# Editing a nanobody against ribosomal protein uL24

The target is large ribosomal subunit protein uL24 from Gammaproteobacteria.

Target sequence: MNRIKKGDQVVVITGKDKGKKGDVIRVLGDRVVVSNINMVKRHTKPNPQAGQAGGVVEREASIHVSNVMLLNPATGKGERIKTKVLEDGRKLRVFRSSDEAVDA

Starting nanobody, numbered sequentially along the chain: QVQLQESGGGLVQAGGSLRLSCAASGYTVSDNLNGWYRQAPGKEREFVAAISGSGKLYYADSVKGRFTISRDNAKNTVYLQMNSLKPEDTAVYYCAAIDYLYRGDIDYWGQGTQVTVSS

A model of the two together, with the target as the first chain:
Amino acid sequence: MNRIKKGDQVVVITGKDKGKKGDVIRVLGDRVVVSNINMVKRHTKPNPQAGQAGGVVEREASIHVSNVMLLNPATGKGERIKTKVLEDGRKLRVFRSSDEAVDA
Amino acid sequence: QVQLQESGGGLVQAGGSLRLSCAASGYTVSDNLNGWYRQAPGKEREFVAAISGSGKLYYADSVKGRFTISRDNAKNTVYLQMNSLKPEDTAVYYCAAIDYLYRGDIDYWGQGTQVTVSS
């Protein structure tokens, strides 16, 4: 299964942020939240008990997983991945171009 | 203006260790992907290791278990600890950065530092 995971680096391949990259902060089913991608403004209320002053903040909104591709750090490009089955039956995500593992 | 400055290269015997440093200015290492790449004479530049903005680590198969990439966000500096060095590790080592906000491949390169591993 070639799914995007929290902590992956991705390239946005469509929409207003096309070409930008970021770290996957959160996975929400078929959507992901990516650092500094799809920024929206949110109003936060003060919470003096927790020491929070409130205000206007920018937060990442989710985007659909089809809008991103995994970033290959060796090339700096978004690249397709495939599943490689190890001798013991475990499955790894690997980049199609190099067969190098996505995960350490 | 972004500048990357490598240091820590040199001559070392096989089995030895070196620690490379990459001091960055005009650029925040913890907001982007930073990596080490190397080029031996007559070969294409190749990937060695990278650390993402979120702290995820990547290594080429040839260096796994021997090299460790890390960073110090307060010093805006990326490190490559190289242990159990082999003559095959001889190369010019480059620090590089991928700016998440701009299109393109690897955007910024340092000048390089020579690492020579003798038998």

All structures and binding outcomes here are computed, not measured.

## The CDR loops around target Gln9, Lys21 and Asp23

The first step is p.Gly53Ala/p.Gly104Thr, and predicted affinity falls sharply. In the parent, meaning the best design so far, binder Gly53 grazes target Asp23, and the backbone of binder Gly104 hydrogen-bonds to target Lys21. The variant cannot be placed reliably. Glycine permits tight turns and close approaches, which either new side chain may obstruct.

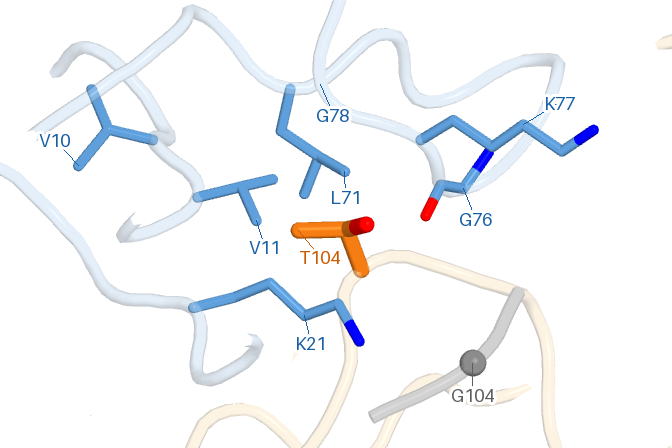
The edit p.Gly104Thr, overlaid on the parent's pose near target Lys21 and Leu71, with the old side chain gray, the new one orange and target residues blue. Throughout, dashed lines are the polar contacts of just the one model drawn; the discussion ignores those that don't recur across predictions.

For p.Gly53His/p.Ile98Leu, the predicted verdict is strongly unfavorable. Binder Ile98 rests against target Lys21 and Gly76 in the parent, but no dependable complex emerges for the variant. Leucine's different branching may fit poorly, or histidine may crowd target Asp23.

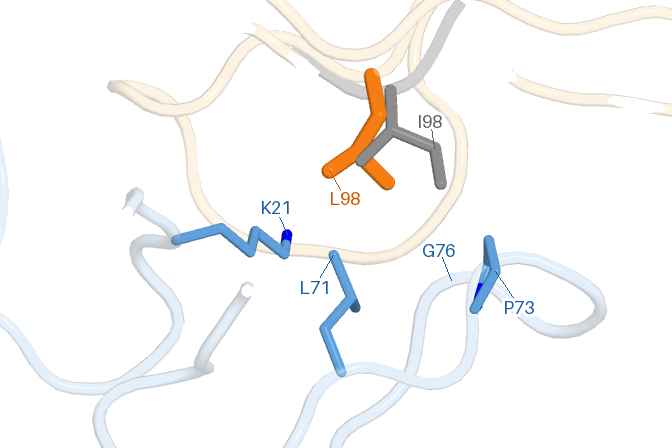
The edit p.Ile98Leu near target Lys21, Leu71 and Gly76.

Against the parent, p.Ala50Val/p.Ser54Arg is predicted to bind far worse. Binder Ala50 originally skims target Pro73, while binder Ser54 lies against target Asp23 and bonds to it through the backbone. Arginine could in principle pair with that aspartate, yet the variant's placement is uncertain, perhaps because of added bulk at either site.

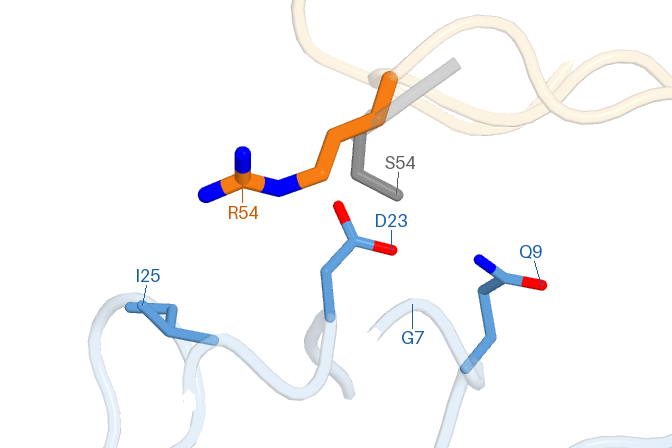
The edit p.Ser54Arg near target Asp23 and Ile25.

Following p.Leu33Ser/p.Gly104Glu, the nanobody is expected to bind much more weakly. Binder Leu33 normally covers target Pro73, a nonpolar contact that serine would struggle to supply. Glutamate may also disturb the backbone that meets target Lys21. Without a trustworthy model, both explanations remain inferences.

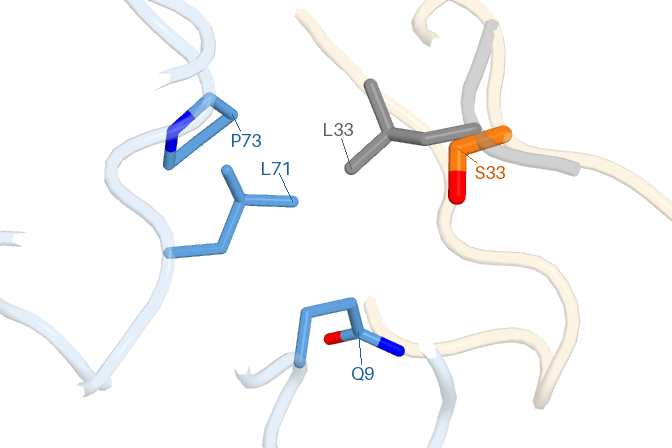
The edit p.Leu33Ser, overlaid on the parent's pose near target Gln9 and Pro73.

If p.Gly53Ser/p.Arg103Pro is applied, computed binding drops steeply. The parent's Arg103 hydrogen-bonds to the backbone of target Lys18 and leans on target Gly19. Proline has no hydrogen-bond donor and constrains the loop, which may help explain why the variant finds no clear position.

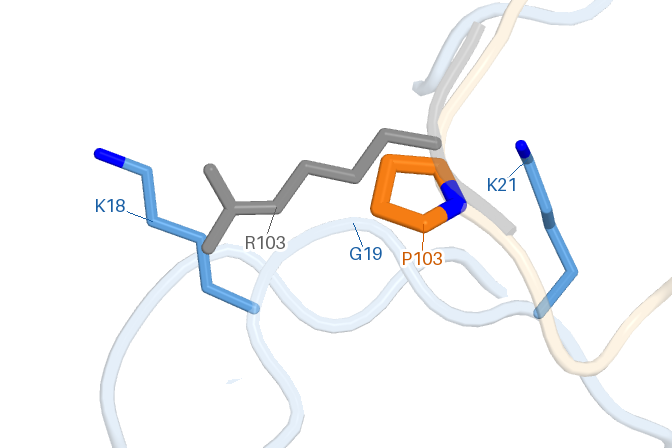
The edit p.Arg103Pro near target Lys18 and Gly19.

The p.Tyr58Asn/p.Ile98Asp variant looks, in prediction, like a far worse binder than the parent. Binder Tyr58 hydrogen-bonds to target Gln9 and lies across both it and target Pro73. The edits remove that ring and put a charge in place of the hydrophobic binder Ile98. Either change could account for the lack of a credible complex.

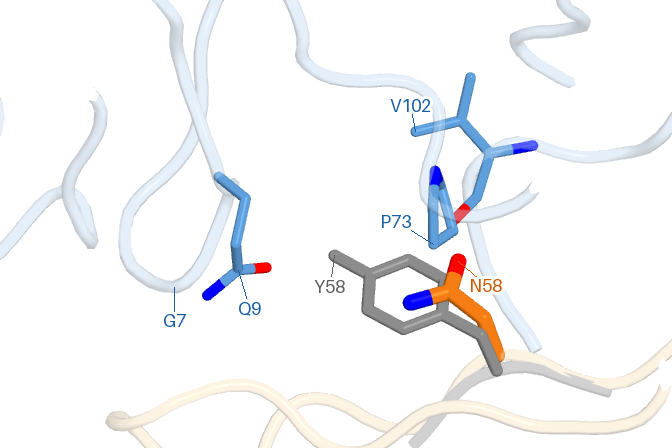
The edit p.Tyr58Asn, overlaid on the parent's pose near target Gln9 and Pro73.

Predicted affinity for p.Ser52Thr/p.Tyr100Asn goes down greatly. In the parent, Ser52 hydrogen-bonds to target Gln9. Binder Tyr100 pairs backbones with target Lys21, covers the strand from there to Asp23, and hydrogen-bonds to that aspartate. The variant's geometry is unresolved, but asparagine is probably too small to cover the strand, and threonine's methyl group may intrude.

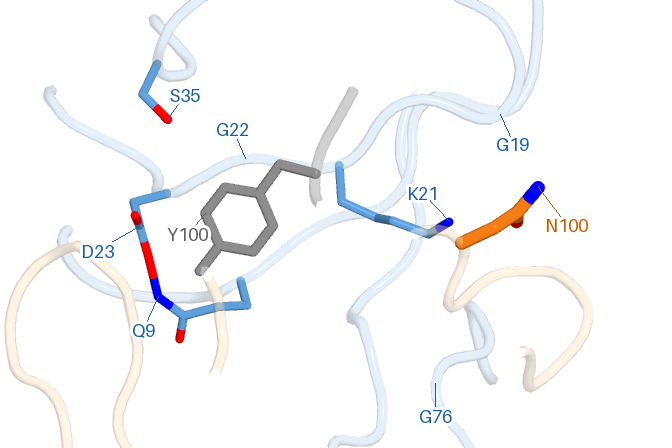
The edit p.Tyr100Asn, overlaid on the parent's pose near target Lys21, Gly22 and Asp23.

For p.Tyr100Leu/p.Arg103Leu, the computed verdict is heavily unfavorable. Leucine side chains cannot reproduce the parent's hydrogen bonds to target Asp23 and the target Lys18 backbone. No convincing arrangement appears, suggesting that hydrophobicity alone is insufficient in this part of CDR3.

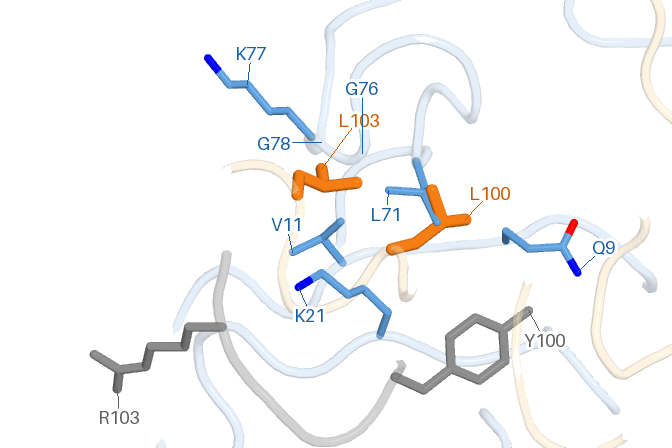
The edits p.Tyr100Leu/p.Arg103Leu, overlaid on the parent's pose near target Lys21 and Leu71.

Relative to the parent, p.Gly53Lys/p.Lys56Ser is modelled as binding far worse. Binder Lys56 forms salt bridges with target Asp8 and Asp103, which serine cannot retain. A lysine at binder position 53 apparently offers no substitute, although the variant's contacts cannot be established.

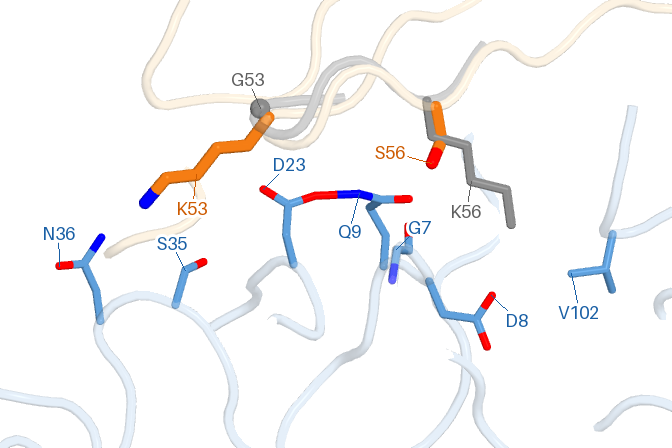
The edits p.Gly53Lys/p.Lys56Ser, overlaid on the parent's pose near target Asp8 and Asp23.

After p.Ser54Lys/p.Tyr100Asp, predicted binding is much weaker. Both original residues touch target Asp23, and the variant has no reliable placement. Aspartate at binder position 100 gives up the aromatic surface and may repel that carboxylate, while the lysine's contribution is unknown.

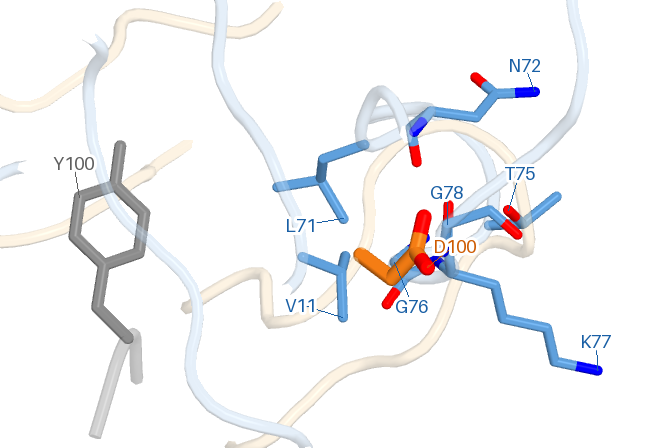
The edit p.Tyr100Asp, overlaid on the parent's pose near target Leu71 and Gly76.

## CDR2 beside target Ile25 and Pro73

If p.Ser54Phe/p.Leu57Thr is applied, predicted binding goes up, and this variant becomes the parent. Binder Phe54 stays against target Asp23 and reaches target Ile25, although this model lacks the earlier backbone hydrogen bond. Binder Thr57 loses leucine's faint touch on target Ala104, and binder Leu33 gains contact with target Gln9. Covering the nonpolar Ile25 with a ring is a plausible source of the gain, but neither edit is tested alone.

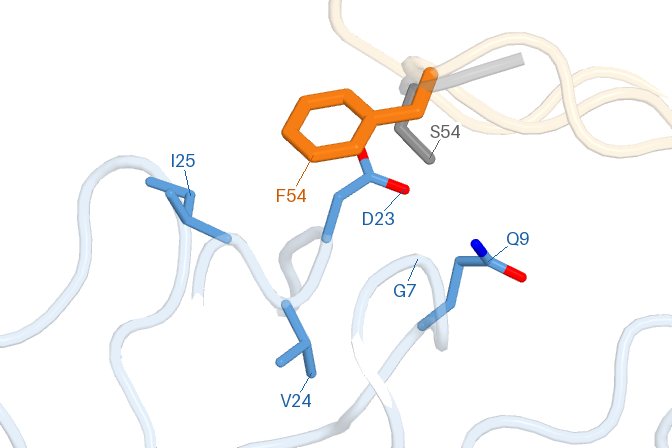
The edit p.Ser54Phe near target Asp23 and Ile25.

The p.Tyr58Phe/p.Tyr59Asp variant looks like a better binder in prediction, and both edits are carried forward into a new parent. Binder Phe58 gives up the hydrogen bond to target Gln9 but still lies against it and target Pro73, so the hydroxyl seems dispensable. Binder Asp59 makes no lasting contact, whereas tyrosine brushed target Ala104. Elsewhere, binder Ile98 gains target Leu71, binder Asp105 gains target Gly76, and binder Leu33 leaves target Gln9. The benefit may therefore come partly from how CDR3 settles.

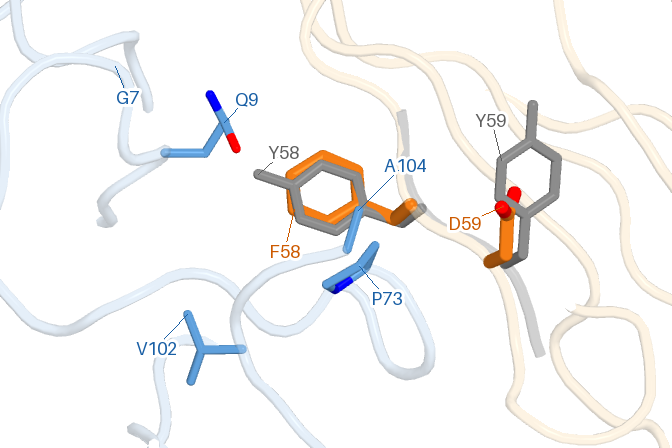
The edits p.Tyr58Phe/p.Tyr59Asp near target Gln9, Pro73 and Ala104.

## CDR3 and binder position 53 along the target strand

Predicted affinity for p.Tyr100Phe/p.Leu101Phe falls far below that of the new parent. Binder Leu101 rests on target Lys20 before the edits, and afterwards the complex is poorly defined. Removing the binder Tyr100 hydroxyl may cost the bond to target Asp23, or the larger neighboring side chain may not fit.

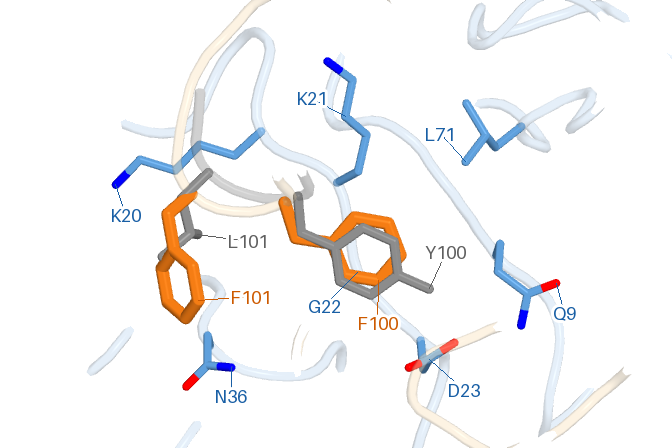
The edits p.Tyr100Phe/p.Leu101Phe near target Lys20, Lys21 and Asp23.

For p.Gly53Ser/p.Gly104Asp, the modelled verdict is strongly unfavorable. Aspartate might seem a natural partner for target Lys21, but the parent engages that lysine through the Gly104 backbone. The variant yields no dependable structure, consistent with a need for space or flexibility at one or both glycines.

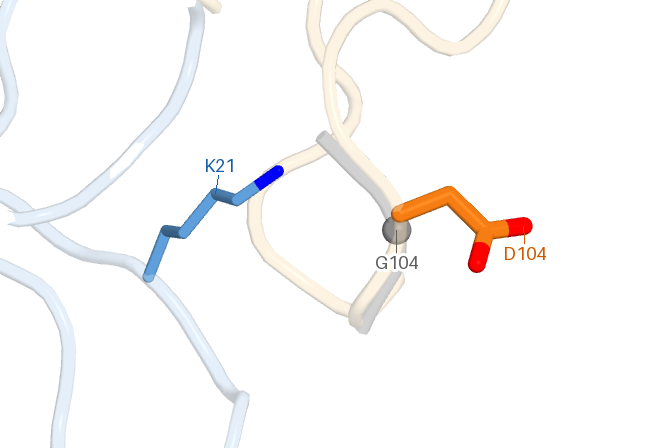
The edit p.Gly104Asp near target Lys21.

Compared with the parent, p.Gly53Ser/p.Tyr102Arg is predicted to bind far worse. Binder Ser53 now hydrogen-bonds to target Asp23, and the binder Arg102 backbone bonds to target Lys21, where the parent's tyrosine had no stable contact. Binder Phe54 gains target Gly7 but loses its backbone bond to Asp23, which is present in this parent. Binder Ile98 leaves target Leu71 and Gly76. The new bonds apparently fail to offset these losses.

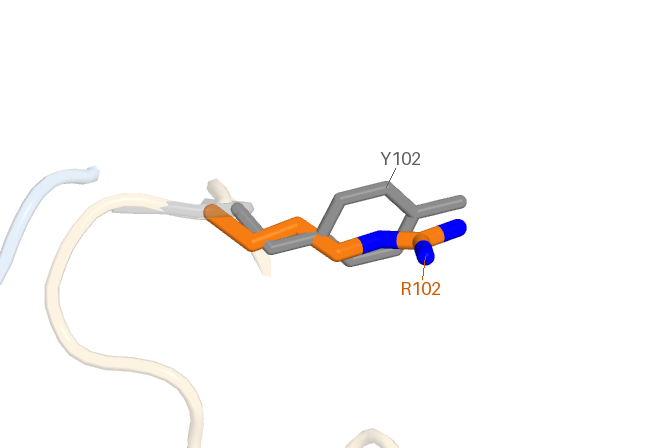
The edit p.Tyr102Arg, with no target residue close enough to be drawn.

## The CDR2 rings and the edges of the interface

Following p.Phe54Ile/p.Ile106Asn, the nanobody is expected to bind more weakly. Binder Ile54 retains target Asp23 and touches target Gly7 but no longer reaches Ile25, while binder Asn106 loses isoleucine's contact with target Thr75. Binder Phe47 also leaves target Pro73, and binder Lys56 loses its salt bridge to target Asp8. New hydrogen bonds from binder Tyr37 and Gly53 seem insufficient compensation.

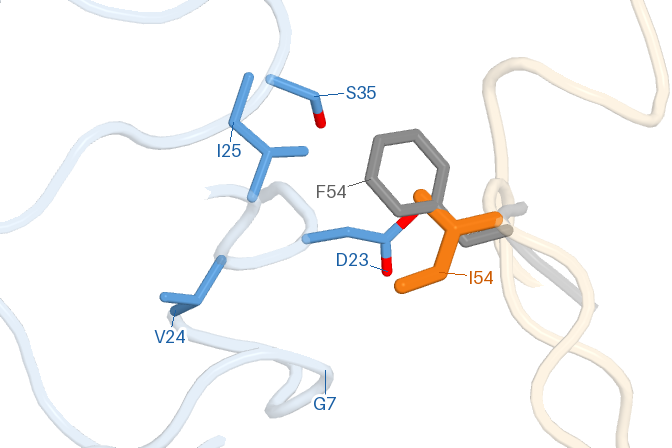
The edit p.Phe54Ile near target Gly7, Asp23 and Ile25.

With p.Gly53Ser/p.Phe58Ser applied, computed binding drops sharply. Binder Ser53 again bonds to target Asp23, but binder Ser58 only grazes target Pro73, Val102 and Ala104, where the ring lay firmly on Gln9 and Pro73. Binder Ala50 gains contact with that proline, while binder Ile98 again leaves target Leu71 and Gly76. This repeated loss suggests that Ser53 shifts the nanobody's seating, possibly compounding the removal of the ring.

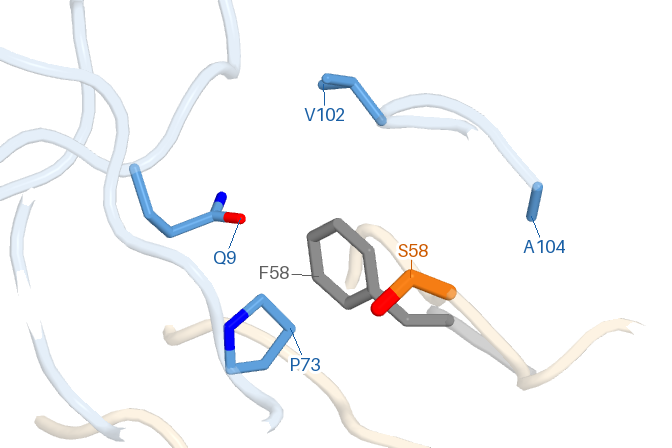
The edit p.Phe58Ser near target Gln9 and Pro73.

The p.Asp59Tyr/p.Arg103Pro variant is predicted to be a far worse binder than the parent. Binder position 59 has no persistent contact in either form. The parent's Arg103 bonds to the backbones of target Lys16 and Lys18 and lies along Gly19 and Lys20, whereas proline merely skims target Gly19 and Lys21. Binder Ile98 and Asp105 also lose target Leu71 and Gly76, respectively. Proline is the likelier cause, though an indirect effect of the reversion remains possible.

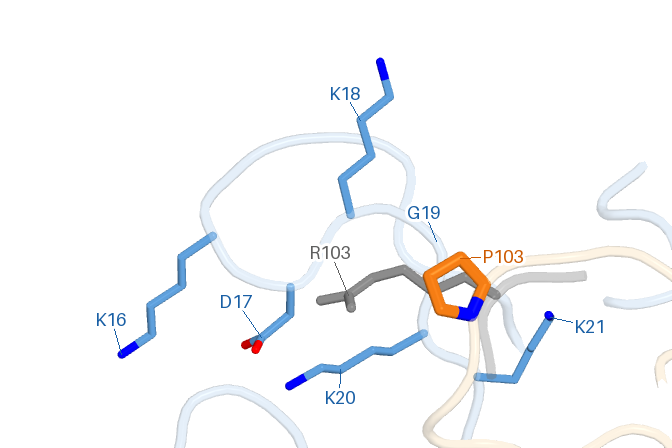
The edit p.Arg103Pro near target Lys16, Lys18 and Gly19.

## The interface as a whole

The best design overall carries p.Ser54Phe/p.Leu57Thr/p.Tyr58Phe/p.Tyr59Asp. It is predicted to bind better than the starting nanobody, with moderate confidence in the modelled interface.

Final sequence: QVQLQESGGGLVQAGGSLRLSCAASGYTVSDNLNGWYRQAPGKEREFVAAISGFGKTFDADSVKGRFTISRDNAKNTVYLQMNSLKPEDTAVYYCAAIDYLYRGDIDYWGQGTQVTVSS

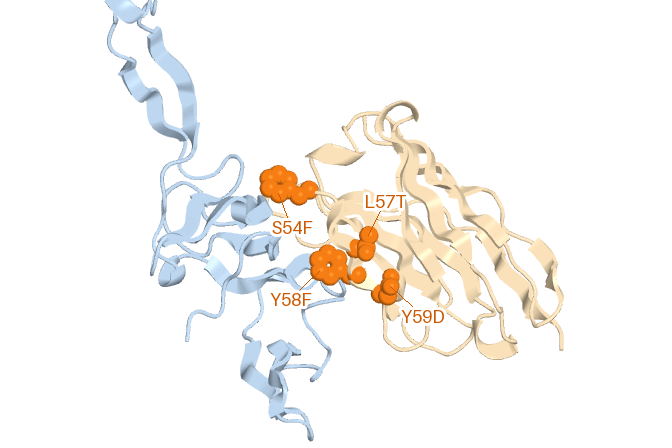
The final complex, with the target pale blue, the binder pale orange and side chains that differ from the start as orange spheres.

The predictions favor a binder that covers the target strand from Lys21 to Ile25 and the patch around target Pro73. In CDR2, this means aromatic rings at positions 54 and 58, a small polar Ser52 for target Gln9, and a positive Lys56 for target Asp8 and Asp103. Binder Leu33, Tyr37 and Phe47 surround the proline.

In CDR3, they favor the original residues: hydrophobic Ile98 and Ile106, Tyr100 with its ring and hydroxyl, Arg103 as a donor to the target backbone, and Asp105 opposite target Lys77.

They disfavor replacing binder Gly53 or Gly104, exchanging contacting nonpolar residues for small polar ones, placing proline at binder position 103, and adding a charge merely because an opposite one lies nearby. Because every step pairs two edits, these preferences at individual positions remain inferences.